# Building an Antibody Interface on the Assembly Factor SdhE

The target is the FAD assembly factor SdhE from Betaproteobacteria bacterium.

Target sequence: MVTHTELNRMRWRCRRGMLENDLILTRFLDLRGEGITDQEVVALDRLLGLSDNELWDLLAGRQEPVDVAVKPLLDALRAI

Starting antibody, heavy then light variable domain, each numbered sequentially along its chain: VH: EVQLVESGGGLVQPGGSLRLSCAASEFNFSNYQFSWVRQAPGKGLEWVSVIGTGGQTNYADSVKGRFTISRDNSKNTLYLQMNSLRAEDTGVYYCARHERQTIDYWGQGTLVTVSS VL: DIQMTQSPSSLSASVGDRVTITCQASQDINNKLNWYQQKPGKAPKLLIFDATKLQTGVPSRFSASGSGTDFTFTISSLQPEDIATYYCHQSFDVPLTFGQGTRLEIK

The two are predicted to dock like this:
Amino acid sequence: MVTHTELNRMRWRCRRGMLENDLILTRFLDLRGEGITDQEVVALDRLLGLSDNELWDLLAGRQEPVDVAVKPLLDALRAI
Amino acid sequence: EVQLVESGGGLVQPGGSLRLSCAASEFNFSNYQFSWVRQAPGKGLEWVSVIGTGGQTNYADSVKGRFTISRDNSKNTLYLQMNSLRAEDTGVYYCARHERQTIDYWGQGTLVTVSS
Amino acid sequence: DIQMTQSPSSLSASVGDRVTITCQASQDINNKLNWYQQKPGKAPKLLIFDATKLQTGVPSRFSASGSGTDFTFTISSLQPEDIATYYCHQSFDVPLTFGQGTRLEIK
């Protein structure tokens, strides 16, 4: 379970500058709140390692991830 | 090339108000986050506020409740409304663009002087 | 709040010298550490981001290293145009805090 402080840091880390990505990530964190799972936190950290264009290609469904571990989070992000 | 031009600085008495503007050009304004960063005369840099692409805001504790950051994407302009100004608010105010979380470009600054 | 402690506060060196400036964060900042150069009367300029990455157009004599809480900025061969104040800055968490600055002078 993440603390309020940890959630706020994640919100800042998700604000990257590409509006499409930023809106999806912000809405996801708003919906999950402190209920975000440890698996989701790890997967999010991996996705935040990508460029904005690479992340958008995944979020828009133009590419599929090789890493199976991020797919549940990616599916949830695509549903938003 | 990225251009950020601040305006609206000036001399104001304590308790007064000023509104700073930052006109942006040569890039897609709506895709970036922006900060105001200030520098008191002879002192270091102090972050003041940031606004996200979706309008999300954060403020330094020293300015919360007194300053309001805003943006108008249709005018490619960032604003800082400064109310209840104090002598310690004196300084050069820079408009700063973020690439992700990192500030990558700065304007030339506009001087705000709060003095009796 | 994350405090950034920069050393030294000022420094004087000769052209051609190797210059080292350090920055310590009060907690792990996940390499979200940036270095800025501010020449007298000018706005700051980004030199290094993500602790080690050189910004486009910045001369290769500038470099940086470190991770976690301890970060180092280096000028391999000081040039006359490097007279400036240098700031470290963490962009890991709001408030986005700067170090106190290091004023660099040429002897």
């Amino acid at each position: 379970m993440v603390t309020h402080t940890e959630l706020n840091r994640m919100r800042w880390r998700c604000r990257r500058g590409m509006l499409e990505n930023d809106l999806i990530l912000t809405r996801f964190l708003d919906l999950r709140g402190e209920g975000i799972t440890d698996q989701e936190v790890v997967a999010l950290d991996r996705l935040l390692g990508l460029s904005d264009n690479e992340l958008w290609d995944l979020l828009a469904g133009r590419q599929e991830p090789v890493d199976v571990a991020v797919k549940p989070l990616l599916d949830a992000l695509r549903a938003i | 090339e990225v251009q950020l031009v601040e305006s609206g600085g000036g001399l104001v008495q304590p308790g007064g108000s000023l509104r700073l503007s930052c006109a942006a050009s040569e890039f897609n304004f709506s895709n970036y986050q922006f900060s105001w960063v200030r520098q008191a005369p002879g002192k270091g840099l102090e972050w003041v506020s940031v606004i996200g692409t979706g309008g999300q805001t954060n403020y330094a504790d020293s300015v919360k409740g007194r300053f309001t950051i805003s943006r108008d994407n249709s005018k490619n302009t960032l604003y800082l409304q400064m109310n209840s100004l104090r002598a310690e608010d004196t300084g050069v105010y820079y408009c700063a663009r973020h690439e992700r979380q990192t500030i990558d470009y700065w304007g030339q600054g506009t001087l705000v002087t709060v003095s009796s | 709040d994350i405090q950034m402690t920069q050393s030294p506060s000022s420094l004087s060196a000769s052209v051609g010298d190797r210059v080292t400036i350090t920055c310590q964060a009060s907690q792990d900042i996940n390499n979200k550490l940036n270095w800025y150069q501010q020449k007298p009367g000018k706005a700051p300029k980004l030199l290094i981001f993500d602790a080690t990455k050189l910004q486009t157009g910045v001369p290769s004599r500038f470099s940086a290293s470190g991770s976690g809480t301890d970060f180092t900025f280096t000028i391999s061969s000081l040039q006359p145009e490097d007279i400036a104040t240098y700031y470290c800055h963490q962009s890991f968490d709001v408030p986005l805090t700067f170090g106190q600055g290091t004023r660099l002078e040429i002897k």

The structures and the binding effects described here are all computed estimates, and only experiments could confirm them.

## Heavy Val50Leu

The first mutant carries the substitution Val50Leu in CDR-H2 of the heavy chain, and its predicted binding is essentially unchanged. In the baseline, heavy Val50 lies against the target's Trp12, and heavy Leu50 does the same. Around it, heavy Gln56 now touches target Arg11, while heavy Thr57 and Asn58 reach target Asn8. Both side chains are aliphatic and similar in size, which probably explains why either one suits the tryptophan. The starting design remains the baseline.

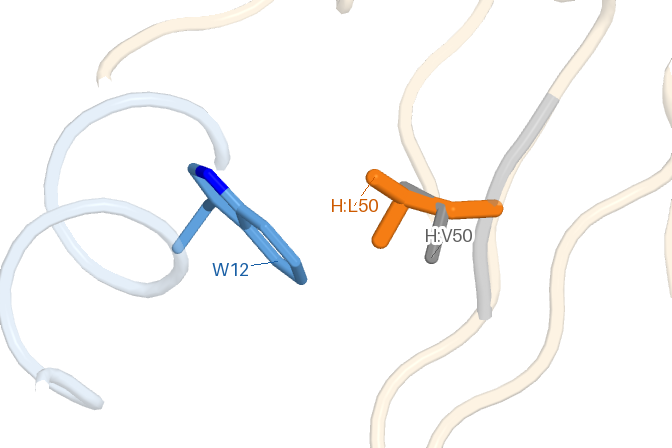
Close-up of heavy Val50Leu, with the old side chain in gray, the new one in orange and the target's Trp12 in blue. These views use one predicted model apiece and draw its polar contacts as dashes; some don't hold up in repeat predictions, and the text doesn't count them.

## Heavy Tyr32Gly

Replacing heavy Tyr32 of CDR-H1 with glycine makes no real difference to predicted binding. The tyrosine only grazes the target's Gly17, and so does the glycine that takes its place. A large aromatic ring is removed here at no predicted cost, which suggests that the ring contributes little to the modelled interface. The baseline stays as it was.

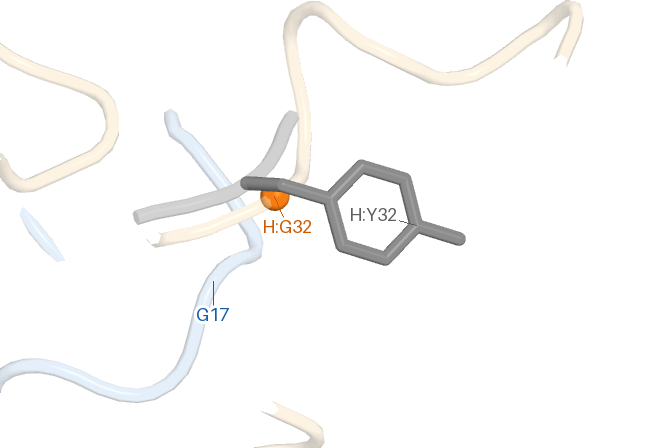
Close-up of heavy Tyr32Gly, with the target's Gly17.

## Light Lys32Glu

In CDR-L1 of the light chain, the substitution Lys32Glu is predicted to improve binding. Neither the lysine nor the glutamate holds a lasting contact with the target, so the contacts themselves do not account for the gain. Charge offers a plausible reason: this face of the target is rich in arginine, including Arg9, Arg13, Arg15 and Arg16, and a negative side chain should be more welcome nearby than a positive one. The mutant becomes the new baseline.

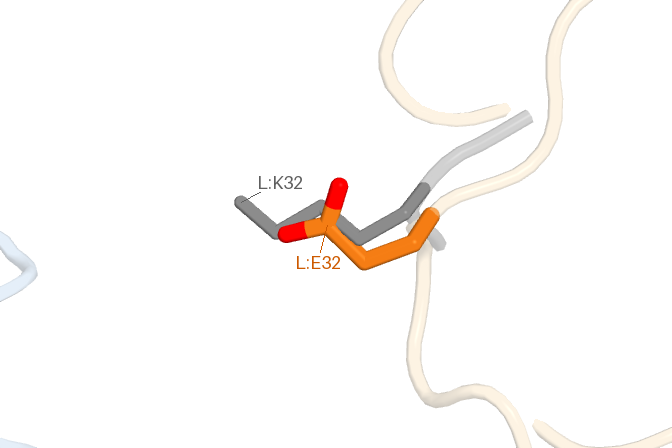
Close-up of light Lys32Glu, where no target residue is close enough to be drawn.

## Heavy Arg100Gly

The next mutant shortens CDR-H3 chemistry to a minimum with heavy Arg100Gly, and it is predicted to impair binding. In the baseline, heavy Arg100 lies along the target's Arg16, despite the like charges, and its side chain hydrogen-bonds to the backbone of target Leu50. Glycine has no side chain to do either, and it only brushes Arg16 and Gly17. Contacts from heavy Thr53 to Gly17 and from light Phe92 to Arg9 disappear as well. The lost reach of the arginine is the likely reason, and the baseline keeps it.

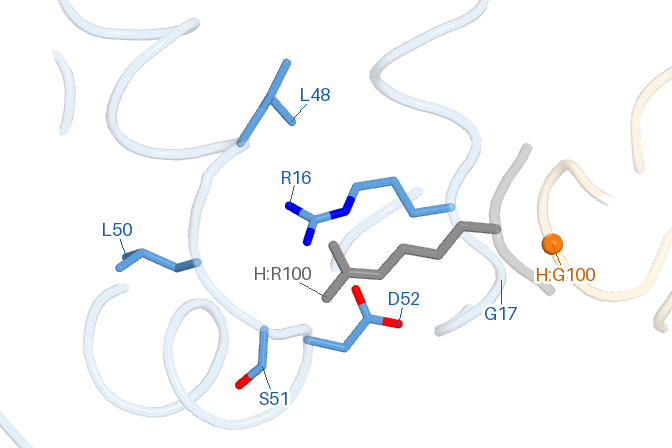
Close-up of heavy Arg100Gly, with the target's Arg16, Gly17, Leu48, Leu50, Ser51 and Asp52.

## Heavy Gly52Trp

Heavy Gly52 sits in CDR-H2, and changing it to tryptophan is predicted to impair binding severely. The glycine makes only slight contact with the target's Arg15. For the tryptophan, the model settles on no trustworthy placement, so its contacts cannot be read. The simplest inference is one of size: the largest natural side chain has replaced the smallest at a spot close to the target. The baseline is retained.

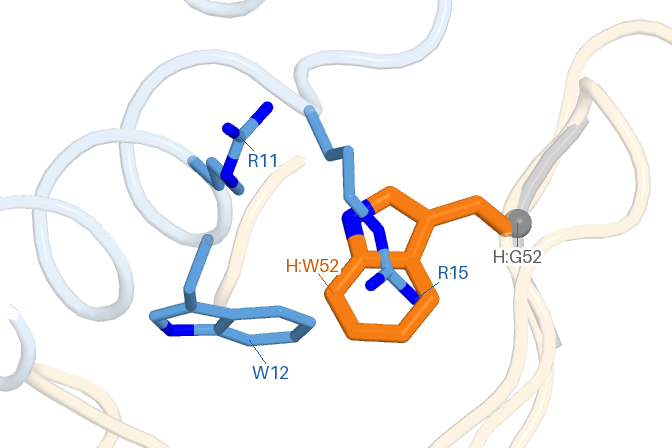
Close-up of heavy Gly52Trp, laid onto the earlier design's pose, with the target's Arg11, Trp12 and Arg15.

## Heavy Gly54Ile

Two positions further along CDR-H2, heavy Gly54Ile is predicted to improve binding. Heavy Gly54 merely skims the target's Leu19, whereas heavy Ile54 nestles against Leu23 and Thr26. Elsewhere, heavy Thr53 gains a hydrogen bond to Asp22 and heavy Arg100 gains a salt bridge with Asp52, while heavy Gln56 loses its backbone hydrogen bond to Arg15. A greasy side chain covering a partly greasy patch is a reasonable explanation for the gain. This mutant is carried forward as the baseline.

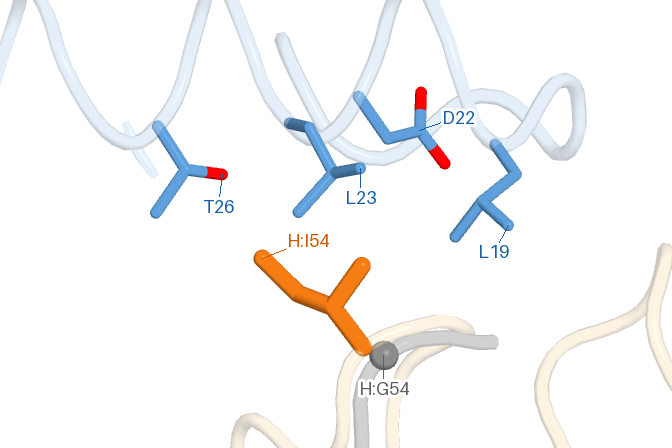
Close-up of heavy Gly54Ile, with the target's Leu19, Asp22, Leu23 and Thr26.

## Heavy Thr53Ile

Next to it, the substitution Thr53Ile in the heavy chain also brings a predicted improvement in binding. Heavy Thr53 touches the target's Gly17 and hydrogen-bonds to Asp22. Heavy Ile53 gives up that hydrogen bond but spreads over Gly17, Met18 and Asp22; heavy Gln33 meanwhile loses its packing against Arg15. The added nonpolar contact, notably with Met18, seems to be worth more here than the polar one. Heavy Ile53 joins the baseline.

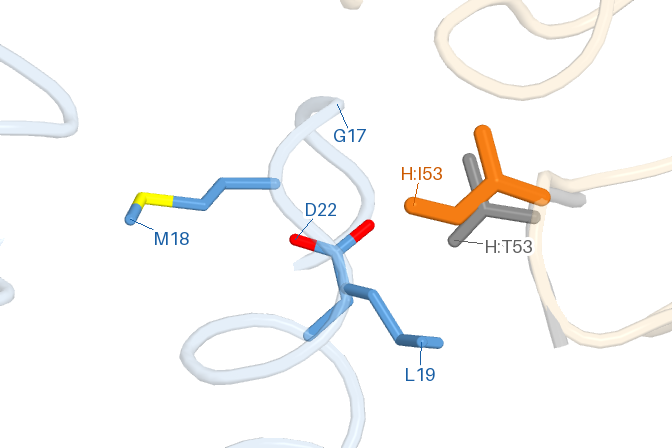
Close-up of heavy Thr53Ile, with the target's Gly17, Met18, Leu19 and Asp22.

## Heavy Gln101Leu

With heavy Gln101Leu, in CDR-H3, binding is predicted to be impaired. The glutamine side chain hydrogen-bonds to the backbone of the target's Trp12 and Arg15 and also rests against the Trp12 ring. Leucine, of similar size, keeps the contact with Trp12 but cannot form the hydrogen bonds. A renewed contact between heavy Gln33 and Arg15 does not make up for this. The loss of polar pairing is the probable cause, so the baseline holds on to heavy Gln101.

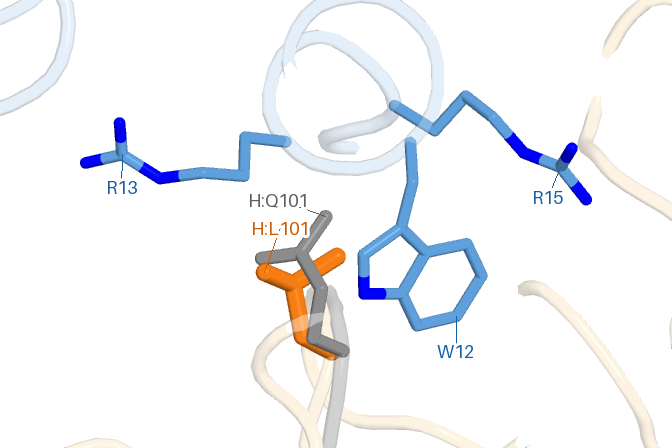
Close-up of heavy Gln101Leu, with the target's Trp12, Arg13 and Arg15.

## Heavy Gly52Ala/Asn58Asp and Light Phe92Trp

This mutant combines heavy Gly52Ala and Asn58Asp, both in CDR-H2, with light Phe92Trp in CDR-L3, and it is predicted to impair binding strongly. The contacts alone would suggest otherwise. Heavy Ala52 now presses on the target's Arg15, heavy Asp58 exchanges a hydrogen bond with Arg15 for a salt bridge, and light Trp92 reaches Arg13 as well as Arg9. The contacts therefore do not explain the result, and because the three substitutions arrive together, none can be singled out. The baseline does not change.

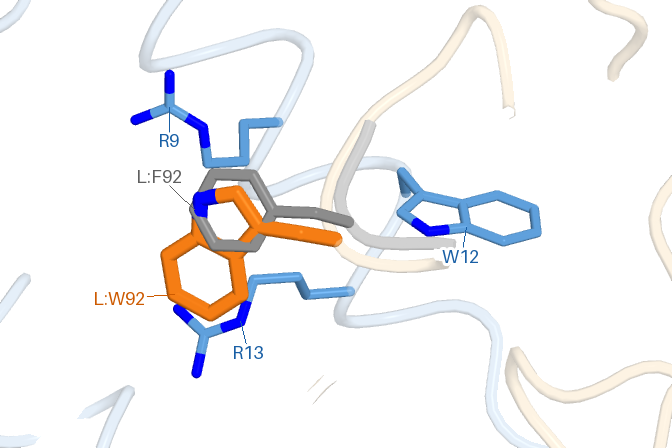
Close-up of light Phe92Trp, with the target's Arg9, Trp12 and Arg13.

## Light Asp93Ser

Light Asp93Ser, in CDR-L3, leaves predicted binding about where it was. The aspartate leans on the target's Arg9 and forms a salt bridge with it; the serine keeps the contact but, being uncharged, loses the salt bridge. That this costs nothing noticeable suggests that the charge pair adds little at this position. The baseline keeps light Asp93.

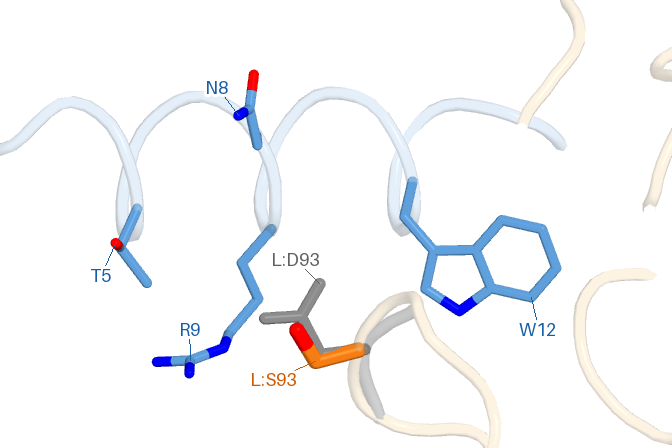
Close-up of light Asp93Ser, with the target's Thr5, Asn8, Arg9 and Trp12.

## Heavy Asn58Trp

Heavy Asn58Trp, in CDR-H2, is predicted to impair binding severely, even though the new side chain makes more contacts than the old. Heavy Asn58 has a hydrogen bond to the target's Arg15. Heavy Trp58 instead hydrogen-bonds to Asn8 and lies against Arg11, Trp12 and Arg15. In return, heavy Ile53 loses Met18 and Asp22, and light Phe92 moves from Arg9 to Arg13. Perhaps the bulky ring buys its own contacts by disturbing its neighbors'. The baseline is unaltered.

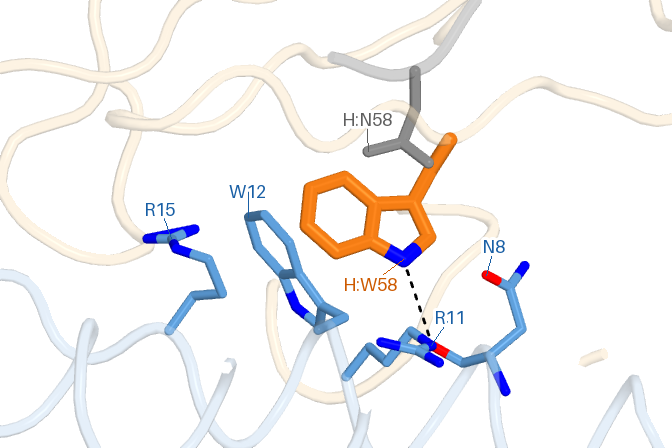
Close-up of heavy Asn58Trp, with the target's Asn8, Arg11, Trp12 and Arg15.

## Light Ser91Leu

A large loss of binding is predicted for light Ser91Leu, in CDR-L3. The backbone of residue 91 hydrogen-bonds to the target's Trp12 before and after the change, so that link is not what fails. The differences appear in the heavy chain: Ile53 trades Met18 and Asp22 for Leu19, and Arg100 no longer lies against Arg16. A larger side chain may upset the packing around it, though the contacts give only indirect support for this. The serine stays in the baseline.

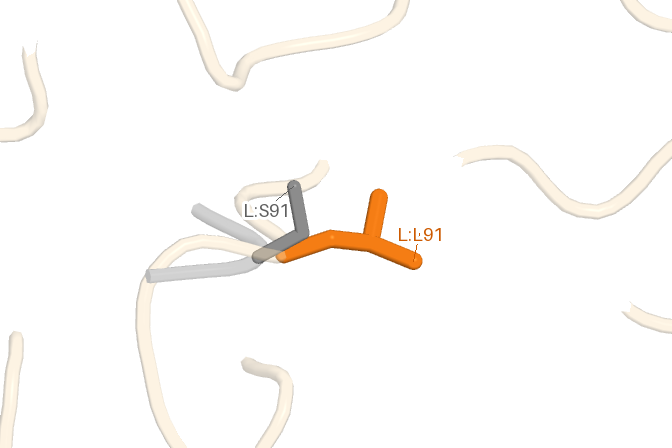
Close-up of light Ser91Leu, where no target residue is close enough to be drawn.

## Heavy Tyr32His and Light Phe92Tyr/Val94Pro

Here heavy Tyr32His is joined by two CDR-L3 substitutions, light Phe92Tyr and Val94Pro, and together they are predicted to improve binding. Heavy residue 32 has no lasting contact in either form. Light Tyr92 still rests on the target's Arg9, as the phenylalanine does, and adds a hydrogen bond to it, along with backbone hydrogen bonds to Arg9 and Trp12. Light Pro94 keeps the valine's contact with Trp12. The tyrosine's polar hydroxyl is a plausible contributor, but no mutant separates the three. All of them enter the new baseline.

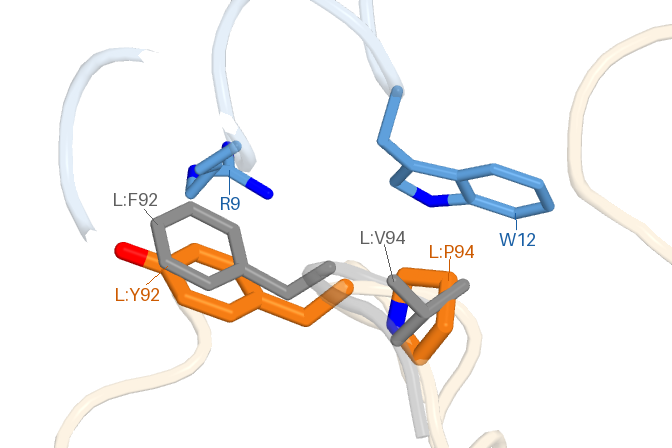
Close-up of light Phe92Tyr/Val94Pro, with the target's Arg9 and Trp12.

## Heavy Ile53Phe

Returning to CDR-H2, heavy Ile53Phe is predicted to impair binding by a wide margin. Heavy Ile53 covers the target's Gly17, Met18 and Asp22. Heavy Phe53 keeps Gly17 but turns to Arg15 and Arg16, the antibody shifts on the target, and light Tyr92 loses its hydrogen bond to Arg9. The likely lesson is that a nonpolar side chain is not enough here; its size must also fit. Heavy Ile53 remains in the baseline.

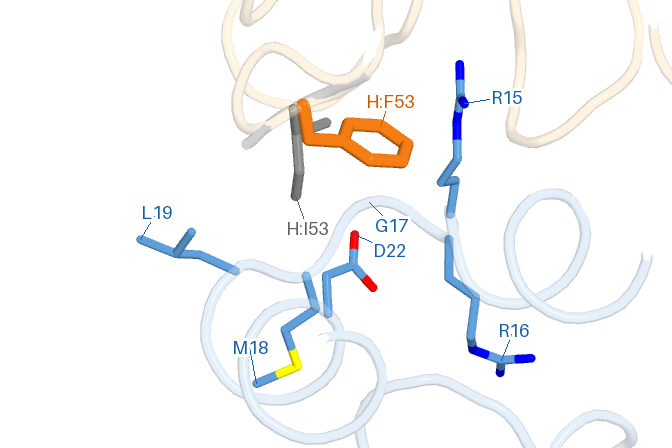
Close-up of heavy Ile53Phe, with the target's Arg15, Arg16, Gly17, Met18, Leu19 and Asp22.

## Heavy Asn31Glu

For heavy Asn31Glu, in CDR-H1, predicted binding is about equal to the baseline's. Asparagine and glutamate alike have only marginal contact with the target's Arg16 and Gly17. A negative charge near an arginine might be expected to help, but no salt bridge forms in the model, which may be why nothing is gained. The baseline stands.

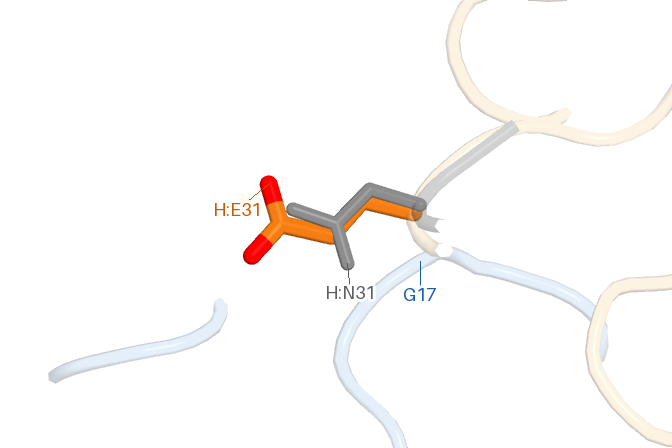
Close-up of heavy Asn31Glu, with the target's Gly17.

## Light Leu96Phe

Light Leu96, in CDR-L3, lies against the target's Trp12, and the substitution Leu96Phe is predicted to impair binding drastically. The model finds no dependable position for the phenylalanine, so there are no new contacts to interpret. The added bulk of the ring, at a place already filled by leucine, is a possible cause. The baseline keeps the leucine.

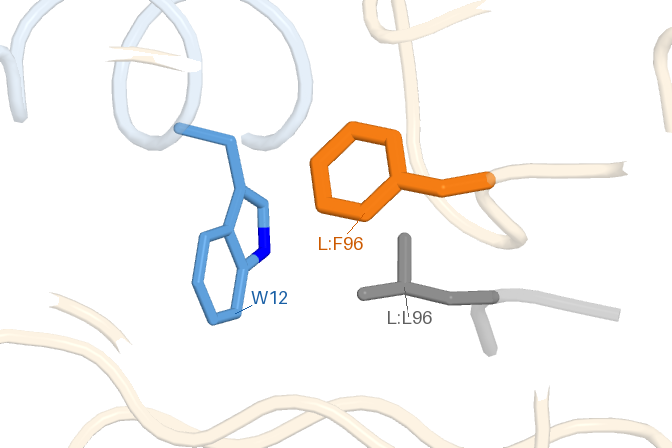
Close-up of light Leu96Phe, with the target's Trp12.

## The Best Design

The best design overall is the baseline that emerges from the heavy Tyr32His and light Phe92Tyr/Val94Pro mutant. It combines those substitutions with heavy Thr53Ile and Gly54Ile and light Lys32Glu, and its predicted binding is far better than that of the starting antibody. In its model, light Glu32 forms a salt bridge with the target's Arg9, a contact not seen when the substitution is first made.

Best design, heavy then light variable domain: VH: EVQLVESGGGLVQPGGSLRLSCAASEFNFSNHQFSWVRQAPGKGLEWVSVIGIIGQTNYADSVKGRFTISRDNSKNTLYLQMNSLRAEDTGVYYCARHERQTIDYWGQGTLVTVSS VL: DIQMTQSPSSLSASVGDRVTITCQASQDINNELNWYQQKPGKAPKLLIFDATKLQTGVPSRFSASGSGTDFTFTISSLQPEDIATYYCHQSYDPPLTFGQGTRLEIK

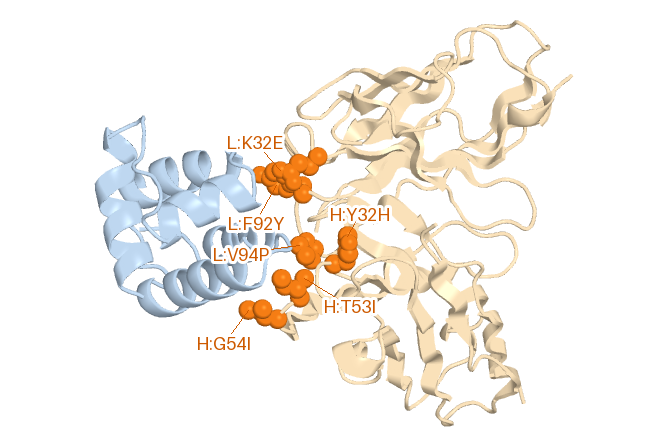
The whole complex, with the target in pale blue, the antibody in pale orange and the side chains that differ from the start as orange spheres.

## What This Target Wants from a Binder

The predictions favor a binder that centers on the target's Trp12 and surrounds it with contacts to the neighboring arginines and to the nonpolar patch beyond them. Against Trp12, they favor modest aliphatic side chains: valine or leucine at heavy 50, and leucine at light 96, where phenylalanine fares far worse. Heavy 101 needs a side chain that can hydrogen-bond to the target's backbone as well as touch Trp12, which glutamine does and leucine does not.

In CDR-H2, isoleucine is favored at heavy 53, over Gly17, Met18 and Asp22, and at heavy 54, against Leu23 and Thr26. Shape matters as much as greasiness at heavy 53, since phenylalanine loses what isoleucine gains. Heavy 100 favors the long arginine over glycine, since it can lie along Arg16 and reach Asp52.

Around the target's arginines, polar or negative side chains are reasonable, but they do not all pay. Glutamate is favored over lysine at light 32, yet a negative charge makes no clear difference at heavy 31 or light 93. Tyrosine at light 92 looks promising beside Arg9, though its share of the credit is untested, as is that of proline at light 94 and histidine at heavy 32.

What the predictions most consistently warn against is added bulk in tight places: tryptophan at heavy 52 or 58, and leucine at light 91. They also caution against judging a substitution by its own contacts alone, because heavy Trp58 gains several while predicted binding falls sharply.